An arginine at the very end of the target chain was the most distinctive residue of this site, since it met both the heavy and the light chain of the antibody Fv. The target was a bacterial reactive intermediate/imine deaminase. Every structure here was predicted, and every effect came from comparing computed interfaces, not from measurement.

Target sequence: MSHHRETVTAVGAPEAAGPYSHAVQAGGLIFLSGQTPVDPETRKLVEGDIGARTRRCLDNLGIVAAAAGATLEHDAVRCGIYVTDIATFKDVNAAYGCYFGDTPPARSTIGVASLPLGADIEIDAILAVPER

Starting design: VH: EVQLVQSGAEVKKPGESLKISCKGSGYDFTGYFLGWVRQMPGKGLEWMGDIYPKLSVSYYSEKFKVQVTISADKSISTAYLQWSSLKASDTAMYYCARRGRGRHSPFEYWGQGTLVTVSS VL: DIVMTQTPLSLSVTPGQPASISCRSSQSVVRSNGNTFLHWYLQKPGQSPQLLIYEASNRLEGVPDRFSGSGSGTDFTLKISRVEAEDVGVYYCMQTRNIQSTFGQGTKVEIK

Predicted starting complex, target first:
């Protein structure tokens, strides 16, 4: 089996704000860095409710997935959702559910003390490398 | 069944603008990469670029990235290939084609082609 | 860009005889996980291209078993074990390893 790893840089996603890649591909999987709800054009967290910010996180992950040659909605096998207020769980689920169809990825949702940039949500993902 | 139906043939003069279309049906239009391929008369196939309609992310061949714009309107499941100012050298057959799952997949489904003729 | 070079560019075959088309890439089209991003298409006269072989050796459903693909790394071959009249057209290889997908120049197959 190959032990090779390849980094992914996604033009159009929020720039990496530290020592990490947008994604890394290895072992038939693609590991996506967590995304806060930053608008890649304005470079600021999007306004609105937690649903809008959830969708922005997922859209940012989708841009990274596309750069890796995959799609988030078809190829995700796991997502992690990190919120600063677990009471928003219901609204996060509503927006998240619209993104995935009948076979959603595995998931953890946890409350955390804080997130980068003062965000109230961050989402990461692991994708399977699409074959055909 | 997956179908890609392209707009009809075009006869244009140099300097004119043009937007040709490709309508997808029989699948989730927003979830697959759709590409454009040029074939000049008597010549081979050339990949021009892809679009991922869900996020409006386009990838261009270096040869074509300043010559054309690739876009989509996901509300009507339609992709577009567009020139702001045609040249005679743009005379060609243009195909849209859908990849399988992911951008590294080959083009499995093809449109019927749109012949664009640009002459004085 | 990864340059794809096909040989021969033209091939005239007696019906029932084999044909072989080579495709060579300027860089490997195989990823470290073994995935091979080399595909073959046929464009019959007056028609859109159609996919025949994906990932070097897998026939698309409905493609006759007289078509076979092989190869690795930078060197790939499409074989037709017994050419039939319906096999006439131009065959293209294509790589999809990078963002910049590229086709070979095409190999025209005719019946003599």
């Amino acid at each position: 089996m190959s032990h090779h790893r390849e980094t992914v840089t996604a033009v159009g996603a929020p720039e990496a704000a530290g020592p990490y890649s947008h994604a890394v591909q290895a072992g038939g999987l693609i590991f996506l860095s967590g995304q806060t709800p930053v608008d890649p054009e304005t470079r600021k967290l999007v306004e609105g409710d937690i649903g809008a910010r959830t969708r922005r996180c997922l859209d940012n992950l989708g841009i990274v997935a596309a750069a890796a040659g995959a799609t988030l909605e078809h190829d995700a096998v796991r997502c992690g959702i990190y919120v600063t207020d677990i009471a928003t769980f219901k609204d996060v689920n509503a927006a998240y559910g619209c993104y995935f169809g009948d076979t959603p990825p595995a998931r953890s949702t946890i409350g955390v003390a804080s997130l980068p940039l003062g965000a109230d949500i961050e989402i990461d993902a692991i994708l399977a490398v699409p074959e055909r | 069944e997956v179908q890609l139906v392209q707009s009809g043939a075009e006869v244009k003069k140099p300097g004119e603008s043009l937007k040709i279309s490709c309508k997808g049906s029989g699948y989730d239009f927003t979830g697959y990469f759709l590409g454009w391929v040029r074939q000049m008369p008597g010549k081979g196939l050339e990949w021009m670029g892809d679009i991922y309609p869900k996020l409006s992310v386009s990838y261009y061949s270096e040869k074509f990235k300043v010559q054309v714009t690739i876009s989509a309107d996901k509300s009507i499941s339609t992709a577009y290939l567009q020139w702001s100012s045609l040249k005679a050298s743009d005379t060609a057959m243009y195909y849209c084609a859908r990849r399988g799952r992911g951008r590294h997949s080959p083009f499995e489904y093809w449109g019927q082609g749109t012949l664009v003729t640009v002459s004085s | 860009d990864i340059v794809m070079t096909q040989t021969p560019l033209s091939l005239s075959v007696t019906p029932g005889q084999p044909a072989s088309i080579s495709c060579r890439s300027s860089q490997s089209v195989v990823r470290s996980n073994g995935n091979t991003f080399l595909h073959w298409y046929l464009q019959k006269p007056g028609q859109s291209p159609q996919l025949l072989i994906y990932e070097a050796s897998n026939r698309l459903e409905g493609v006759p078993d007289r078509f076979s693909g092989s190869g690795s790394g930078t060197d790939f071959t499409l074989k037709i074990s017994r050419v039939e009249a319906e096999d006439v057209g131009v065959y293209y290889c294509m790589q999809t390893r990078n963002i910049q997908s590229t086709f070979g120049q095409g190999t025209k197959v005719e019946i003599k």

Numbering is sequential along each chain. The prefixes H: and L: mark the antibody's heavy and light chains, and target residues have no prefix.

At the start, that arginine, Arg132, formed a salt bridge with H:Glu108 and rested against L:Tyr54. CDR-H2 covered the helix carrying Asp59 and Ala66, CDR-H3 gripped the backbone at its end, and the light chain reached toward Glu6 and Gln25.

## Trial 1: H:Gly100

The first change put glutamine in place of H:Gly100, a CDR-H3 residue that only grazed Arg132. The calculation disfavored it, and the starting sequence remained the working design. No reliable pose emerged, so I can only suggest that the loop needed glycine's small size or backbone freedom.

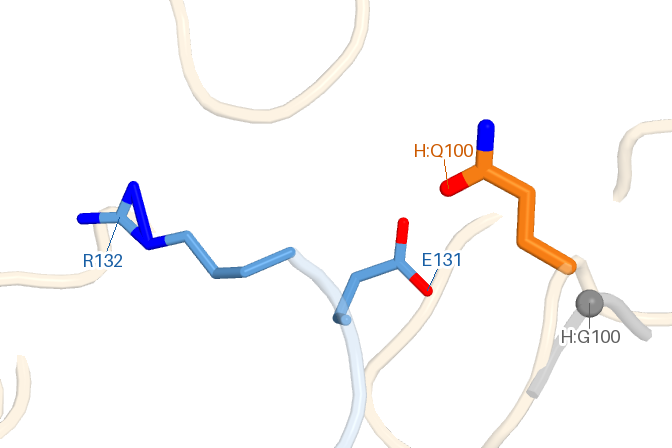
Glutamine (orange) in place of H:Gly100 (gray), with target residues Glu131 and Arg132 in blue. Here and below, any dashes link polar atoms that lie close in one sampled model; the discussion ignores those that don't recur across predictions.

## Trial 2: H:Phe107

Leucine was tried in place of H:Phe107, which lay in CDR-H3 without any lasting contact with the target. The calculation was essentially indifferent, so phenylalanine stayed. Leucine did not engage the target either, and presumably either hydrophobic side chain could support the loop.

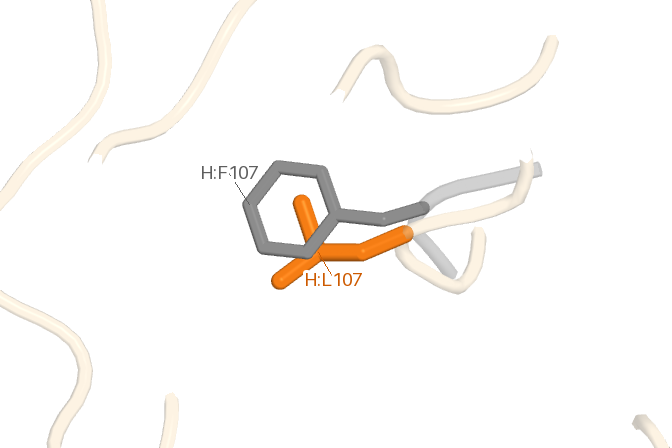
Leucine in place of H:Phe107, with no target residue near enough to draw.

## Trial 3: L:Asn35

In CDR-L1, arginine went in place of L:Asn35, which had just brushed Val129. This was strongly favored and entered the working design.

The arginine hydrogen-bonded to the backbone of Pro130. Nearby, L:Ser32 gained packing and hydrogen bonds with Glu6, while H:His104 lost its packing on Gly69. The longer reach may have helped settle CDR-L1, although the gain cannot be assigned to the Pro130 bond alone.

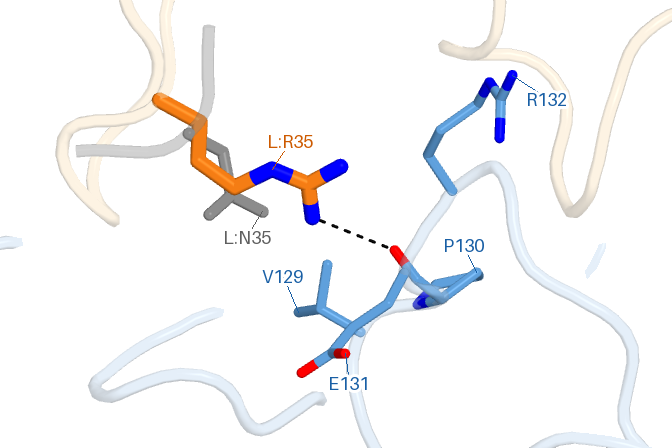
Arginine in place of L:Asn35, beside target residues Val129 to Arg132.

## Trial 4: L:Arg35

Next came methionine in place of L:Arg35, the partner of the Pro130 backbone. The calculation strongly disfavored the change, and arginine was kept. The complex could not be placed with confidence. Methionine's side chain cannot donate a hydrogen bond, but without a pose it was unclear whether that caused so large a drop.

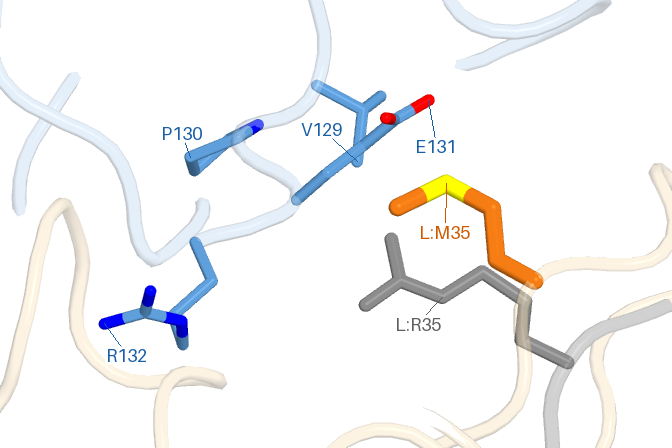
Methionine in place of L:Arg35, beside target residues Val129 to Arg132.

## Trial 5: H:Arg101

This trial put tyrosine in place of H:Arg101, which reached from CDR-H3 to lie against His74 and hydrogen-bond to it. It was heavily disfavored and was dropped. The prediction gave no dependable arrangement. With Glu73 and Asp75 flanking His74, a flexible cation probably suited this patch better than a rigid, neutral ring.

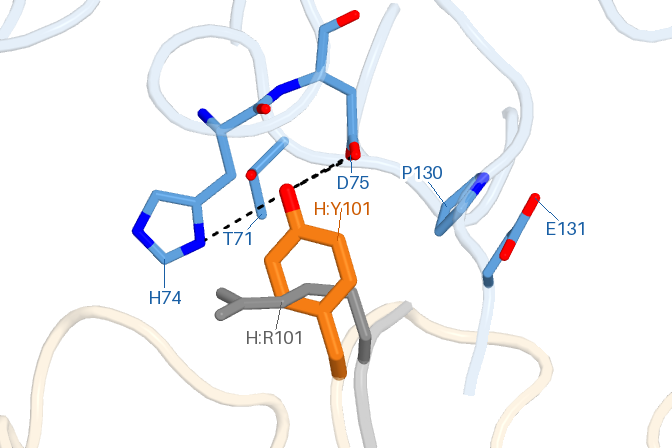
Tyrosine in place of H:Arg101, near target residues Thr71, His74, Asp75 and Pro130.

## Trial 6: H:Arg103

Tyrosine went in place of H:Arg103 in the same loop. The arginine had hydrogen-bonded to the backbones of Ala66 and Ala67, and had met Gly69 through packing and a main-chain hydrogen bond. The variant was disfavored by a wide margin, leaving the working design unchanged.

No trustworthy pose remained. Carbonyls exposed at a helix's C-terminal end attract positively charged donors, so the arginine likely supplied a cap that tyrosine could not reproduce.

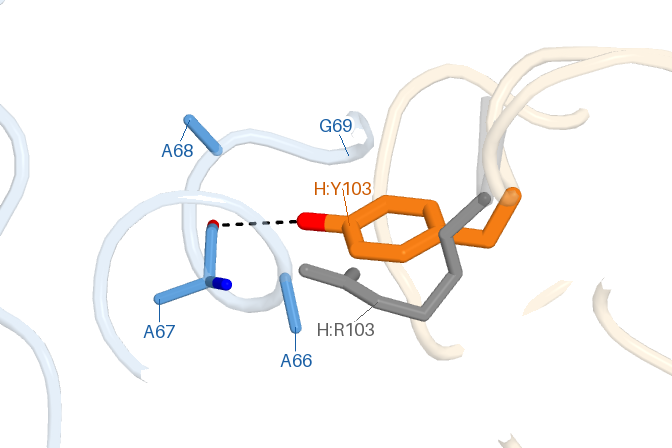
Tyrosine in place of H:Arg103, with target residues Ala66 to Gly69.

## Trial 7: H:Tyr59

In CDR-H2, phenylalanine was tried in place of H:Tyr59, which sat on Ala66 and hydrogen-bonded to the Ala67 backbone. The calculation favored it, and it was carried forward.

The ring now lay against both alanines. H:His104 gained a hydrogen bond to the Ala68 backbone, while L:Ser32 lost one to Glu6. Alanine methyl groups offer a nonpolar surface, and covering them was apparently worth more than keeping the hydroxyl.

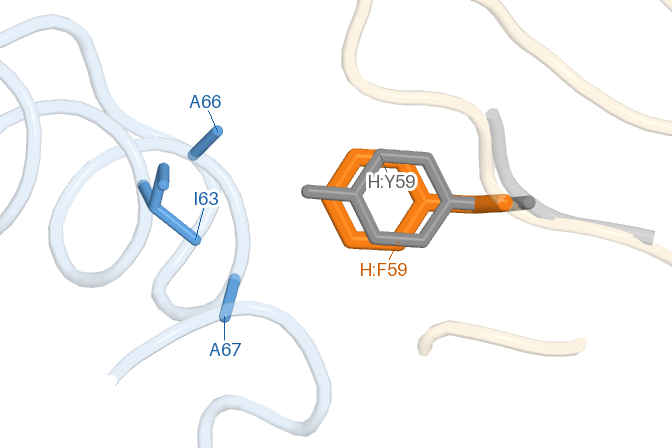
Phenylalanine in place of H:Tyr59, with target residues Ile63, Ala66 and Ala67.

## Trial 8: L:Ser32 and L:Phe37

Two CDR-L1 changes came together: threonine in place of L:Ser32 and tyrosine in place of L:Phe37. The serine had touched His3, Arg5 and Glu6, hydrogen-bonding to Gln25 and, through backbone, to Glu6. The phenylalanine had no persistent target contact. The pair was favored, and both joined the working design.

Threonine lay along His4 to Glu6 and Gln25 to Gly27, hydrogen-bonding to Gln25 and the Gly27 backbone, while tyrosine merely skimmed Val129. L:Asn33 traded packing on Gly27 for a main-chain hydrogen bond, L:Arg31 lost its packing on Glu6, and H:His104 regained Gly69. Threonine's extra methyl group may have improved the fit, but neither change was tested alone.

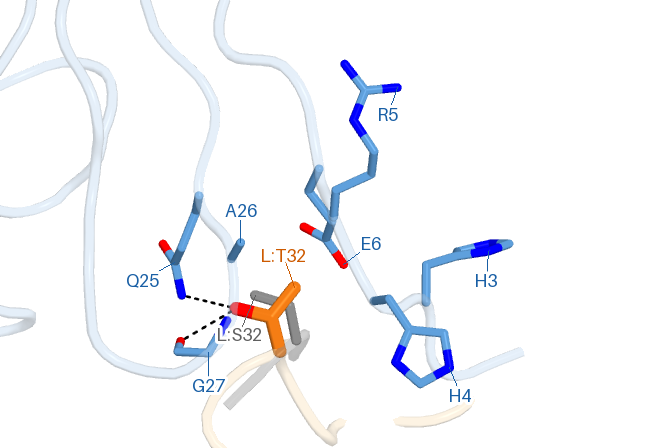
Threonine in place of L:Ser32, with target residues His3 to Glu6 and Gln25 to Gly27.

## Trial 9: H:Lys54 and L:Arg31

Phenylalanine in place of H:Lys54 was combined with histidine in place of L:Arg31. The CDR-H2 lysine had leaned on Glu73 and Tyr99, and the CDR-L1 arginine had made a salt bridge with Glu6 and a hydrogen bond to Gln25. The calculation strongly disfavored the combination, so neither was kept.

Phenylalanine retained the lysine's neighbors, and histidine held Gln25 but lost the salt bridge. Some packing appeared elsewhere, but H:His104 let go of Ala68 and Gly69, and H:Leu55 of Ile63. Each change removed a positive charge beside a glutamate, so either could have contributed.

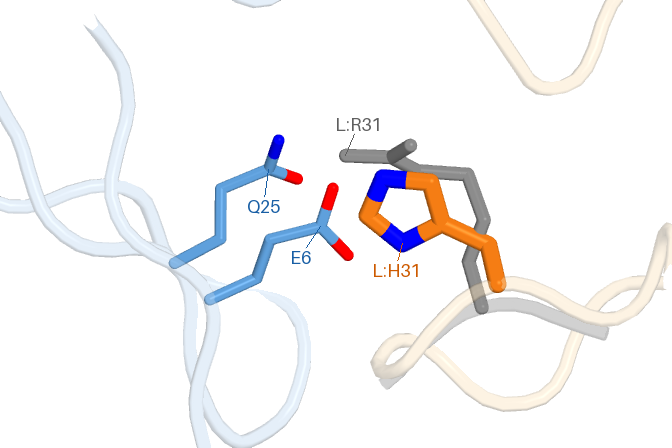
Histidine in place of L:Arg31, with target residues Glu6 and Gln25.

## Trial 10: L:Arg31

Here the only change was isoleucine in place of L:Arg31, the partner of Glu6 and Gln25. It was disfavored, and arginine remained. Isoleucine scarcely reached either residue, and L:Thr32 lost its packing on Glu6. This polar spot seemed to call for both length and positive charge.

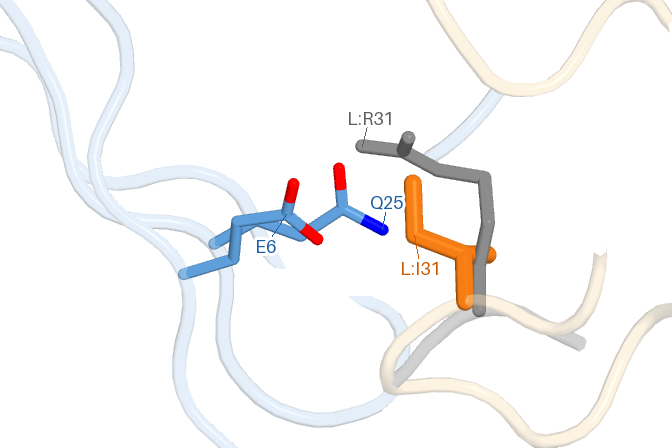
Isoleucine in place of L:Arg31, with target residues Glu6 and Gln25.

## Trial 11: L:Arg35

Valine went in place of L:Arg35, which still hydrogen-bonded to the Pro130 backbone. The calculation showed no clear preference, so the working design kept arginine.

Valine made no sustained target contact, and H:Arg101 exchanged its His74 contacts for a salt bridge with Asp75. The Pro130 bond thus looked dispensable here, perhaps offset by that bridge or by the changes adopted since trial 4. The contacts did not explain why methionine had fared so much worse.

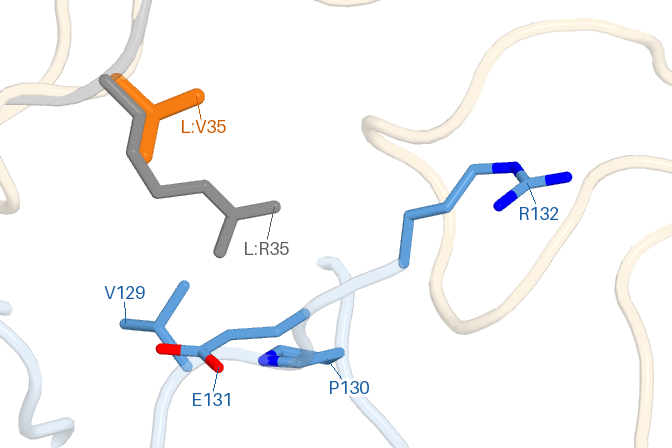
Valine in place of L:Arg35, beside target residues Val129 to Arg132.

## Trial 12: H:Gly102 and L:Thr32

This trial paired leucine in place of H:Gly102 with glutamate in place of L:Thr32. The CDR-H3 glycine had lightly touched Gly69 and Pro130, while the threonine nestled against the segments around Glu6 and Gln25. Together the changes were heavily disfavored, and both were discarded.

The pose became uncertain. Leucine may have crowded its loop, or glutamate may have been repelled by Glu6, but the effects could not be separated.

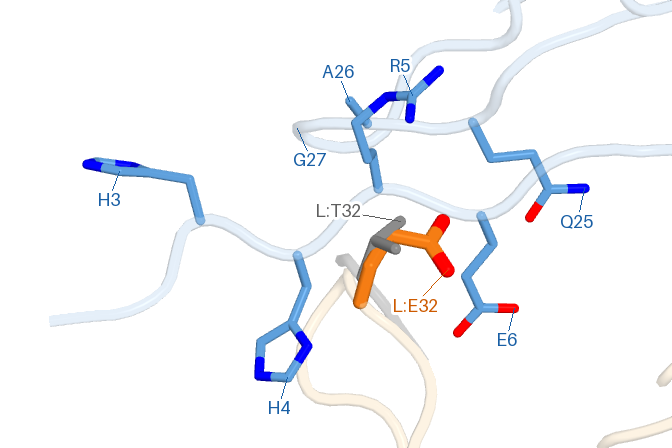
Glutamate in place of L:Thr32, with target residues His3 to Glu6 and Gln25 to Gly27.

## Trial 13: H:Leu55

In CDR-H2, arginine was tried in place of H:Leu55, which covered Asp59, Gly62 and Ile63. The calculation disfavored it, and leucine stayed.

Arginine formed salt bridges with Asp59 and Glu73 and touched Gly62 and Tyr99, but it left Ile63. H:Lys54 also lost Tyr99, and the hydrogen bonds from H:Arg101 to His74 and H:His104 to Ala68 disappeared. Surface salt bridges compete with water, and these probably could not repay the disturbed fit.

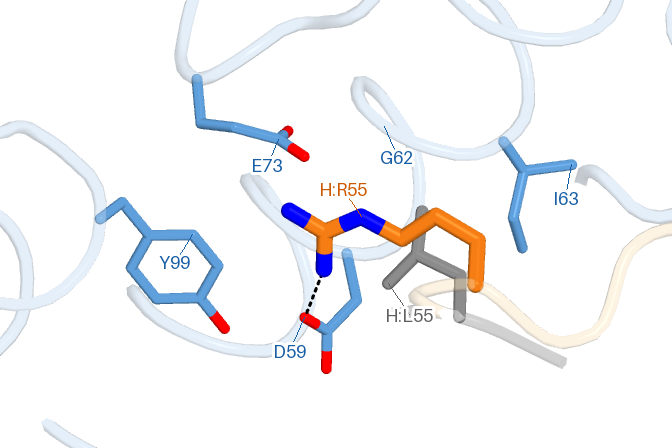
Arginine in place of H:Leu55, with target residues Asp59, Gly62, Ile63, Glu73 and Tyr99.

## Trial 14: H:Gly102 and H:Arg103

Valine in place of H:Gly102 came with histidine in place of H:Arg103. The glycine had grazed Gly69 and Pro130, and the arginine had bonded to the backbone at Ala66, Ala67 and Gly69. Strongly disfavored, the pair was not adopted.

There was no credible pose to inspect. Losing the helix cap would agree with trial 6, although a branched residue replacing glycine could also have strained CDR-H3.

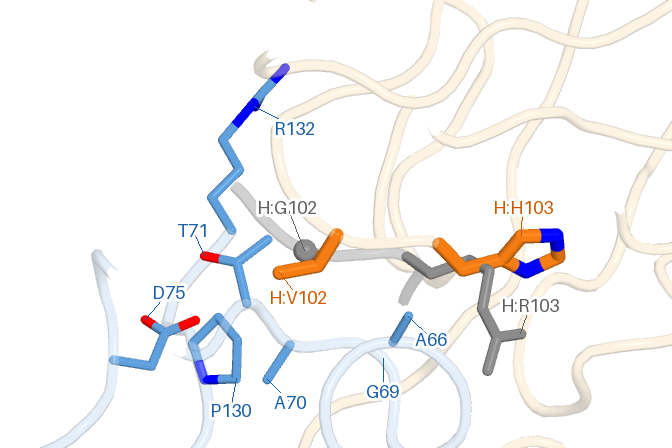
Histidine in place of H:Arg103 and valine in place of H:Gly102, near target residues Ala66, Gly69, Thr71, Asp75 and Pro130.

## The final design

The best variant in the series was the working design from trial 8, carrying H:Phe59, L:Thr32, L:Arg35 and L:Tyr37. The calculation strongly favored it over the start, and its interface was predicted with confidence.

Final design: VH: EVQLVQSGAEVKKPGESLKISCKGSGYDFTGYFLGWVRQMPGKGLEWMGDIYPKLSVSFYSEKFKVQVTISADKSISTAYLQWSSLKASDTAMYYCARRGRGRHSPFEYWGQGTLVTVSS VL: DIVMTQTPLSLSVTPGQPASISCRSSQSVVRTNGRTYLHWYLQKPGQSPQLLIYEASNRLEGVPDRFSGSGSGTDFTLKISRVEAEDVGVYYCMQTRNIQSTFGQGTKVEIK

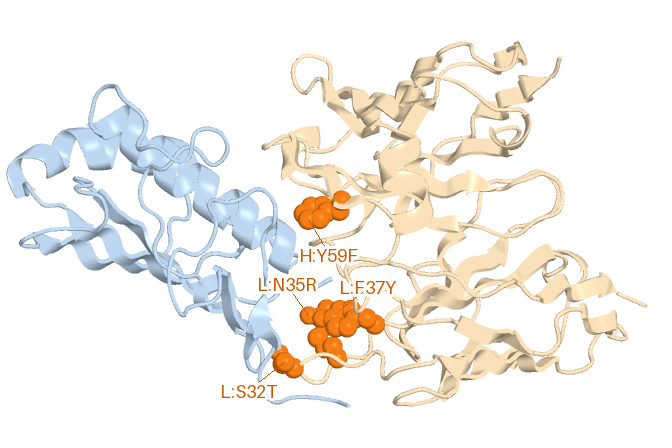
The whole final complex, with the target pale blue, the binder pale orange and side chains that differ from the start as orange spheres.

## What this target wants

Along the helix from Asp59 to Ala67, the predictions favored nonpolar cover from H:Leu55 and H:Phe59, even over alternatives offering salt bridges or a hydrogen bond. They favored arginine where it met backbone carbonyls or an acidic patch: H:Arg103 at the helix end, H:Arg101 near His74 and Asp75, and L:Arg31 at Glu6. Beside Gln25, they preferred the small, polar L:Thr32, tested together with L:Tyr37. Near Pro130, L:Arg35 did well, though valine matched it in the final background.

The changes to avoid, on these predictions, were rings replacing the CDR-H3 arginines and loss of the positive charge facing Glu6. Larger residues at H:Gly100 or H:Gly102 and an acid replacing L:Thr32 also looked risky, although the last two were seen only in paired changes.